The binder, an antibody Fv, covers a patch on a putative nucleotidyltransferase from Bacteroidota. This surface comprises a helix rich in aromatic residues, the end of a strand with acidic side chains nearby, and a loop running between helical segments.

Target sequence: MEIINIHTKTLERLCQKYSVKRMYVFGSVTTPLFTQESDLDFLIDFDDKLDFATYANNFFLLQEELSNLFHRKIDLITEKSLRNPYLIESINASKKMIYGSE

Starting Fv: VH: QVHLEESGGGLVKPGGSLRLSCVASGFSFSGYFMSWIRQAPGKGLEWLSYISPDGDEISNADSMKGRFTISRDNARSSLYLQVHSLRVEDTAVYYCARIDFSRSKNTDYFAHWGQGTLVTVSS VL: QSALTQPPSASGTPGQRVTISCSGSSSNILFLGAHWYQQLPGTAPKLLIYSNYRRPSGVPDRFSGSRSGTSASLAISGLRSEDEADYYCAAWDFFGSVYVFGTGTKVTVL

Co-folded model of the target and the binder:
Amino acid sequence: MEIINIHTKTLERLCQKYSVKRMYVFGSVTTPLFTQESDLDFLIDFDDKLDFATYANNFFLLQEELSNLFHRKIDLITEKSLRNPYLIESINASKKMIYGSE
Amino acid sequence: QVHLEESGGGLVKPGGSLRLSCVASGFSFSGYFMSWIRQAPGKGLEWLSYISPDGDEISNADSMKGRFTISRDNARSSLYLQVHSLRVEDTAVYYCARIDFSRSKNTDYFAHWGQGTLVTVSS
Amino acid sequence: QSALTQPPSASGTPGQRVTISCSGSSSNILFLGAHWYQQLPGTAPKLLIYSNYRRPSGVPDRFSGSRSGTSASLAISGLRSEDEADYYCAAWDFFGSVYVFGTGTKVTVL
């Protein structure tokens, strides 16, 4: 969580820039098992009013900016595309909201 | 260890029907999404359908519209594909496949396939 | 529903590097990544690469994958005669809740 907390202000700016309603981190970053080689895992939900073209463009750009910010592989998942039952269980067990409400 | 064995293929006339079966062993069948995929001779792979572990969630390719029905019997570790109103273009090898989800990514893929059962639709 | 687009063929001599492209869309490869399957003559497909670049246990590291935007690529380094097969990319499509295979690429070892 330290690597996330260092960048809180930048993450808020990116969420505002790309119309992210909620952002969570999950997985190893929330645990002592996090290492230099660990991916960073984010779960997001965009503003409900985005058309698909904007949604897709913002997803691509946000993924690039997160990768540049953290200098590592980023796994960015939207709530609407989430279907993996093992991942859903893991996310619900570890997720921490870092931007947004409810 | 994981085994999937298809059966029920054969020669059938246009307009006919078949029930394809897939018997699973070496894993807890009732815990997995399952899929049917086909391949016409000399052609590429075509995904047909999946079914959730409890049978409540089904997704079908457009090519199946109203002619094919996926089902499962968890007590018999079996997956089924009921095929109706068969056409010559339905001639293919039909594969049973287990859907595997990544442990950490929101993605799924087919790591385990049967050897397929051939359906030939010809007059 | 549209297949992912691949070149119909690729070839190389033993030891060469061969690459295969796969063109998808924002509704599939961009959000959910790409997978690759190898089909040897007369056999069922086998998973080769999943989640863009990950190798299942038992797949040699001379097989590698990548994704850029809506496109994916498979590379085979140190080409061997046993690599002569059909290769399919695949992706889940977010909109249709469907799985989509690529058109397939036949790799020939000269």

Binder residues are marked HC (heavy chain) or LC (light chain), and numbering is sequential along each chain. All structures and outcomes are computed rather than measured, with changes in binding reflecting how a structure prediction model rates each variant's interface. Each variant is compared with the parent sequence, the best design up to that point.

## Variant 1: HC F101Y

HC F101Y, in CDR-H3, leaves the ranking essentially unchanged. The substitution adds a hydroxyl to an aromatic ring, but neither sequence docks reliably, so no contacts can be assigned.

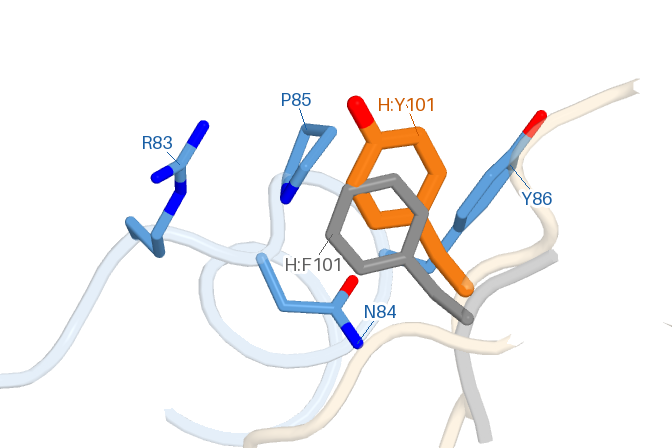
HC F101Y with target R83, N84, P85 and Y86, showing the old side chain in gray, the new in orange and target residues in blue. Each close-up shows one of several predicted models, with close polar atoms joined by dashes; a bond that most other predictions lack is treated as absent in the text.

## Variant 2: HC Y32L, S104G, N106L and LC F94V

Together, HC Y32L, S104G, N106L and LC F94V rank lower. Two aromatic rings and two polar side chains are replaced, but the binding mode remains uncertain and no single substitution can be blamed.

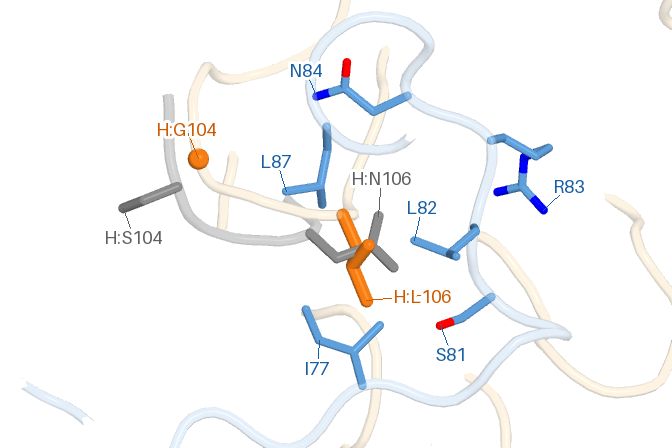
HC N106L and S104G with target I77, S81, L82, R83, N84 and L87.

## Variant 3: HC F101G

HC F101G is disfavored by the calculation. There is still no dependable pose, but since tyrosine is tolerated here, the ring's bulk or the lower flexibility of a non-glycine backbone may matter.

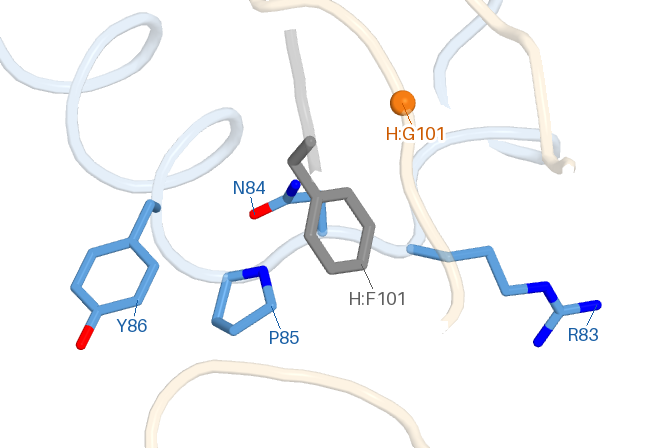
HC F101G with target R83, N84, P85 and Y86.

## Variant 4: HC N106Y

HC N106Y underperforms in silico. A small amide gives way to a large ring in CDR-H3, though the docking is too uncertain to explain the decline.

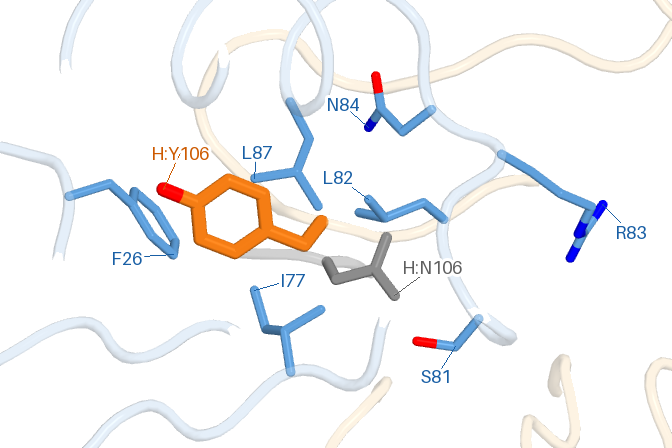
HC N106Y with target F26, I77, S81, L82, R83, N84 and L87.

## Variant 5: LC W92F

LC W92F, in CDR-L3, ranks higher and becomes the parent sequence. With tryptophan the complex has no settled arrangement; with phenylalanine a pose emerges in which the ring lies against target R83. Aromatic faces pair well with arginine, and the smaller ring may fit this space more easily.

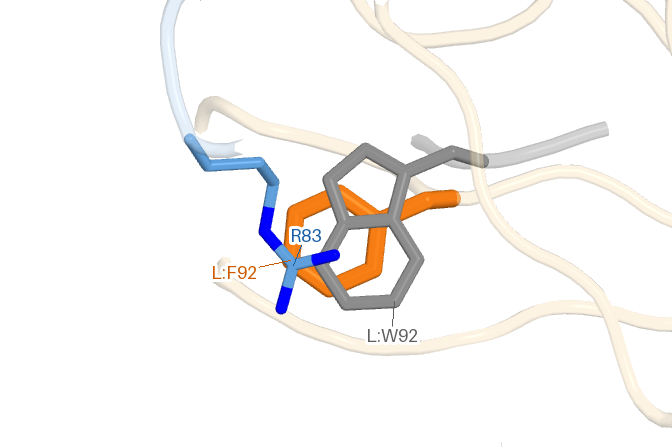
LC W92F with target R83.

## Variant 6: LC L32Y

LC L32Y, in CDR-L1, is predicted to strengthen binding greatly and is carried forward. Leucine only grazes target S81, whereas tyrosine hydrogen-bonds to the S81 backbone and packs against both S81 and R83. A ring tipped with a hydroxyl appears well suited to this polar stretch, outweighing the lost contact between LC F31 and target T78.

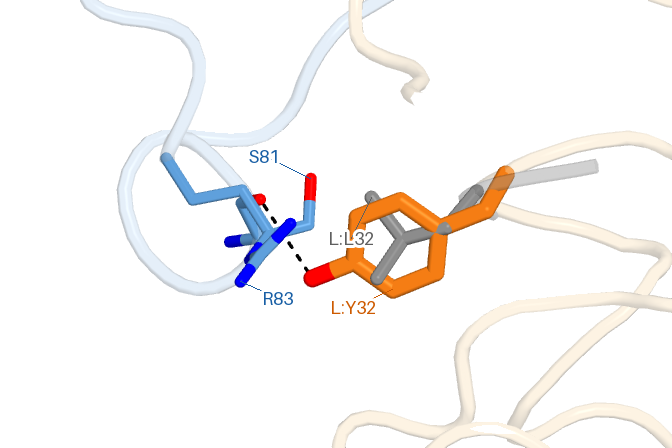
LC L32Y with target S81 and R83.

## Variant 7: HC S104G, D108E and LC F31L, Y99H

Combining HC S104G and D108E with LC F31L and Y99H makes little difference, and the parent sequence stays. HC E108 keeps the salt bridge to target R83 and reaches N84, while HC E57 gains another bridge to R83. Conversely, LC H99 lacks the tyrosine's hydrogen bond to R83, and LC L31 retains target F52, Y55 and F59 but not A56. HC F101 and S102 also lose contacts, so gains and losses may cancel.

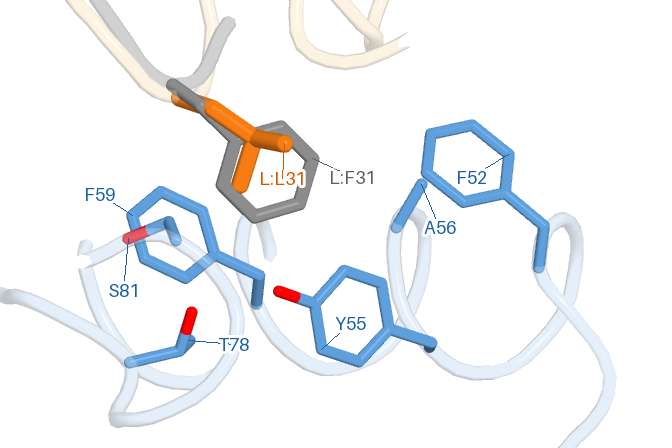
LC F31L with target F52, Y55, A56, F59, T78 and S81.

## Variant 8: HC D108E

HC D108E alone ranks level with the parent sequence and is not retained. The longer acid preserves the salt bridge to target R83 and adds a hydrogen bond to N84. HC F33, Y50 and P53 gain contacts, but HC F101 leaves target R83 and P85, and HC S102 loses its backbone hydrogen bond to N84. Either acid seems adequate.

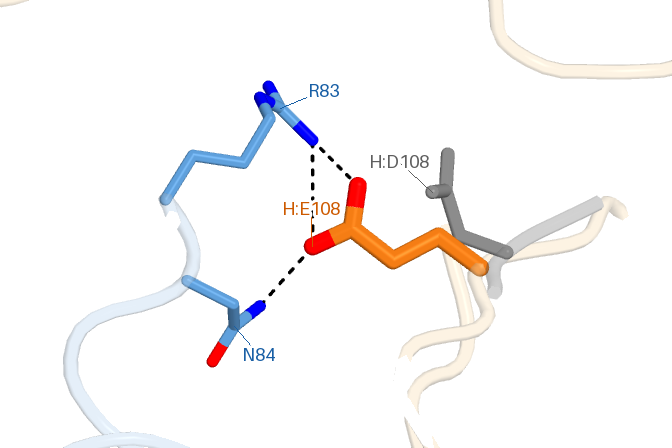
HC D108E with target R83 and N84.

## Variant 9: HC R103K

The calculation is indifferent to HC R103K, so arginine remains. Both long, basic side chains rest against target Y86, and the lysine's additional hydrogen bond to that residue brings no evident benefit.

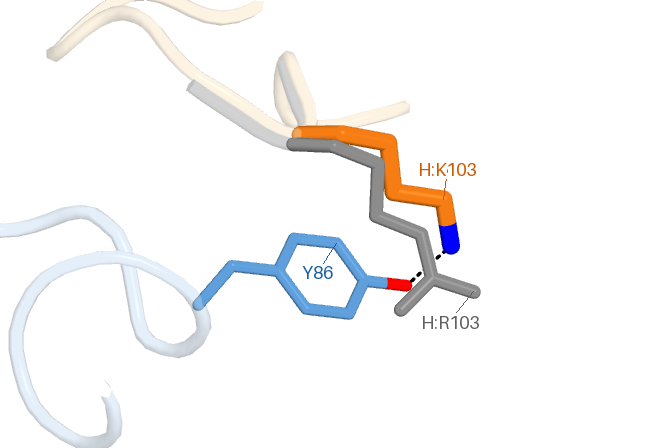
HC R103K with target Y86.

## Variant 10: LC L30G

LC L30G is predicted to weaken binding. Leucine in this CDR-L1 position covers target A56, F59 and F60 on the aromatic helix, while glycine merely brushes the two phenylalanines. LC F31 also loses A56. The reduced hydrophobic burial probably explains the result, despite a new contact between LC S26 and target F60.

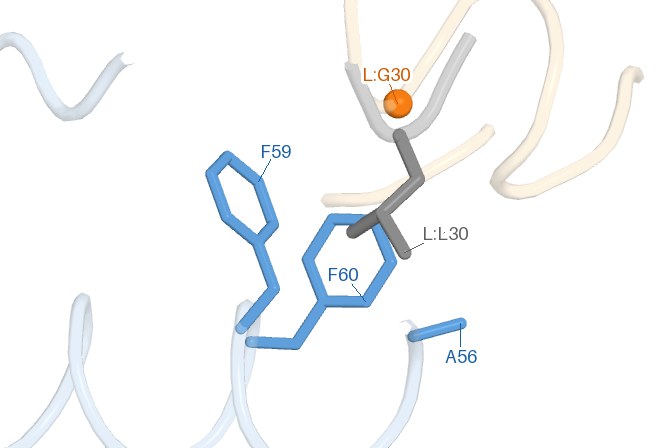
LC L30G with target A56, F59 and F60.

## Variant 11: HC S104T and LC Y53S, S97D, V98G

The set HC S104T with LC Y53S, S97D and V98G outperforms the parent sequence in silico and replaces it. The contacts do not explain why. HC T104, like the serine, only skims target D75 and L87; LC S53 gives up the tyrosine's packing against target K73; and LC positions 97 and 98 make no persistent contact before or after. Loop conformation may contribute, but no substitution can be credited individually.

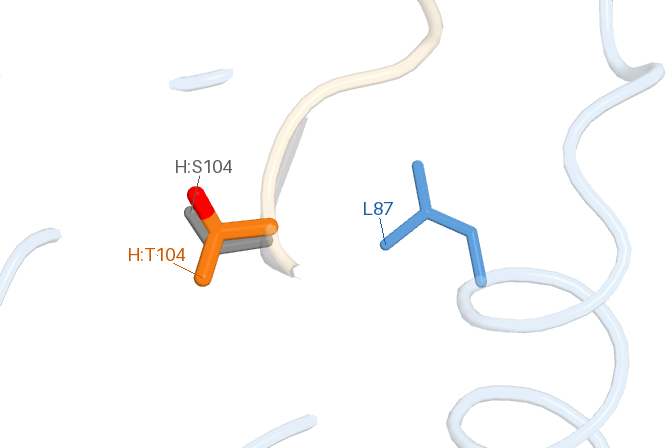
HC S104T with target L87.

## Variant 12: LC Y32L

The reversion LC Y32L ranks far lower. The hydrogen bond to the target S81 backbone and the packing against S81 and R83 give way to a glancing contact with S81. Mirroring variant 6 in a different background, this supports a central role for the tyrosine.

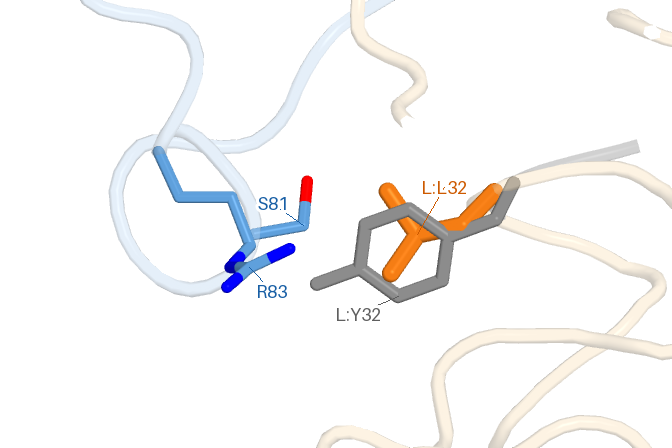
LC Y32L with target S81 and R83.

## Variant 13: HC R103F, T104R and LC S27I, Y99Q

HC R103F and T104R, made with LC S27I and Y99Q, are strongly disfavored by the calculation. HC F103 makes only marginal contact with target Y86, where arginine packs, and HC R104 scarcely reaches L87. HC K105 loses its packing against target D75 and approaches the like-charged K73. LC I27 adds target A56, but LC L30 loses it, and LC Q99 drops a faint contact with R83. A disturbed CDR-H3 is a plausible cause, although the substitutions cannot be separated.

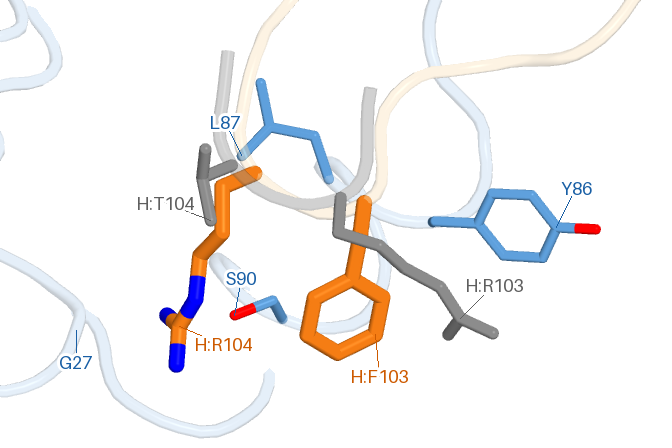
HC R103F and T104R with target G27, Y86, L87 and S90.

## Variant 14: HC N106P

With HC N106P, predicted binding weakens. Asparagine packs against target I77, L82 and L87 and hydrogen-bonds to the backbone of S81, R83 and N84. Proline keeps only I77 and L87, and LC Y32 loses both its hydrogen bond and its R83 contact. The compact amide probably anchors the target loop, consistent with the lower ranks of tyrosine here and of the combination containing leucine.

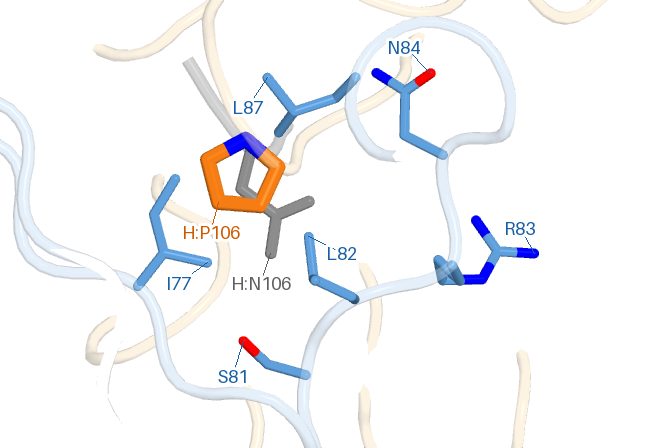
HC N106P with target I77, S81, L82, R83, N84 and L87.

## Variant 15: HC F101V, S102Y, T104Y, D108N

HC F101V, S102Y, T104Y and D108N together underperform by a wide margin in silico. Valine keeps target N84 and Y86 but loses the phenylalanine's contacts with R83 and P85, and the neutral HC N108 forfeits the salt bridge to R83. HC Y102 preserves the backbone hydrogen bond to N84, while HC Y104 remains peripheral. The lost ring and charge are likely contributors, and a new bridge from LC D97 to target R83 does not rescue the variant.

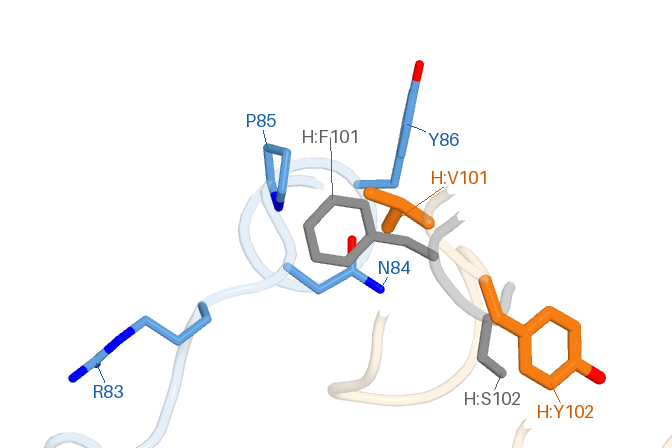
HC F101V and S102Y with target R83, N84, P85 and Y86.

## Variant 16: HC D100N

HC D100N has no appreciable effect on the ranking and is not adopted. Neither side chain holds a stable contact with the target, which may explain why this CDR-H3 charge is dispensable.

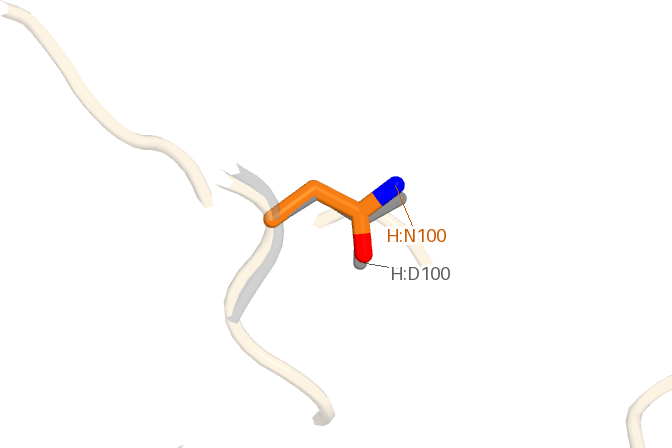
HC D100N, with no target residue near enough to be drawn.

## The resulting design and the target's preferences

The best design is variant 11, carrying HC S104T and LC L32Y, Y53S, W92F, S97D and V98G. It ranks far above the starting Fv, and its interface is predicted with confidence.

Best sequence: VH: QVHLEESGGGLVKPGGSLRLSCVASGFSFSGYFMSWIRQAPGKGLEWLSYISPDGDEISNADSMKGRFTISRDNARSSLYLQVHSLRVEDTAVYYCARIDFSRTKNTDYFAHWGQGTLVTVSS VL: QSALTQPPSASGTPGQRVTISCSGSSSNILFYGAHWYQQLPGTAPKLLIYSNSRRPSGVPDRFSGSRSGTSASLAISGLRSEDEADYYCAAFDFFGDGYVFGTGTKVTVL

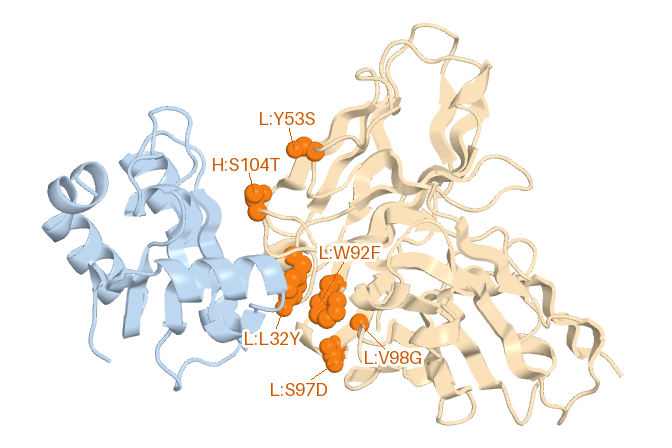
The whole final complex, with the target pale blue, the binder pale orange and side chains that differ from the start as orange spheres.

The predictions favor a close hold on target S81 to L87. The clearest preferences are tyrosine at LC 32 and asparagine at HC 106, both hydrogen-bonding to the target backbone. Target R83 is met by phenylalanine at LC 92, an aromatic ring at HC 101 and either acid at HC 108, while target Y86 accepts arginine or lysine at HC 103.

On the aromatic helix, the modelled interface uses hydrophobic side chains at LC 30, 31 and 95, with LC L30 the only one tested alone. HC K105, never substituted, forms salt bridges with target D39 and D75.

The calculations argue against leucine at LC 32, tryptophan at LC 92, glycine at LC 30 or HC 101, and proline or tyrosine at HC 106. Bulky replacements across HC 102 to 104 and neutralizing HC 108 also warrant caution, although that evidence comes only from combined substitutions.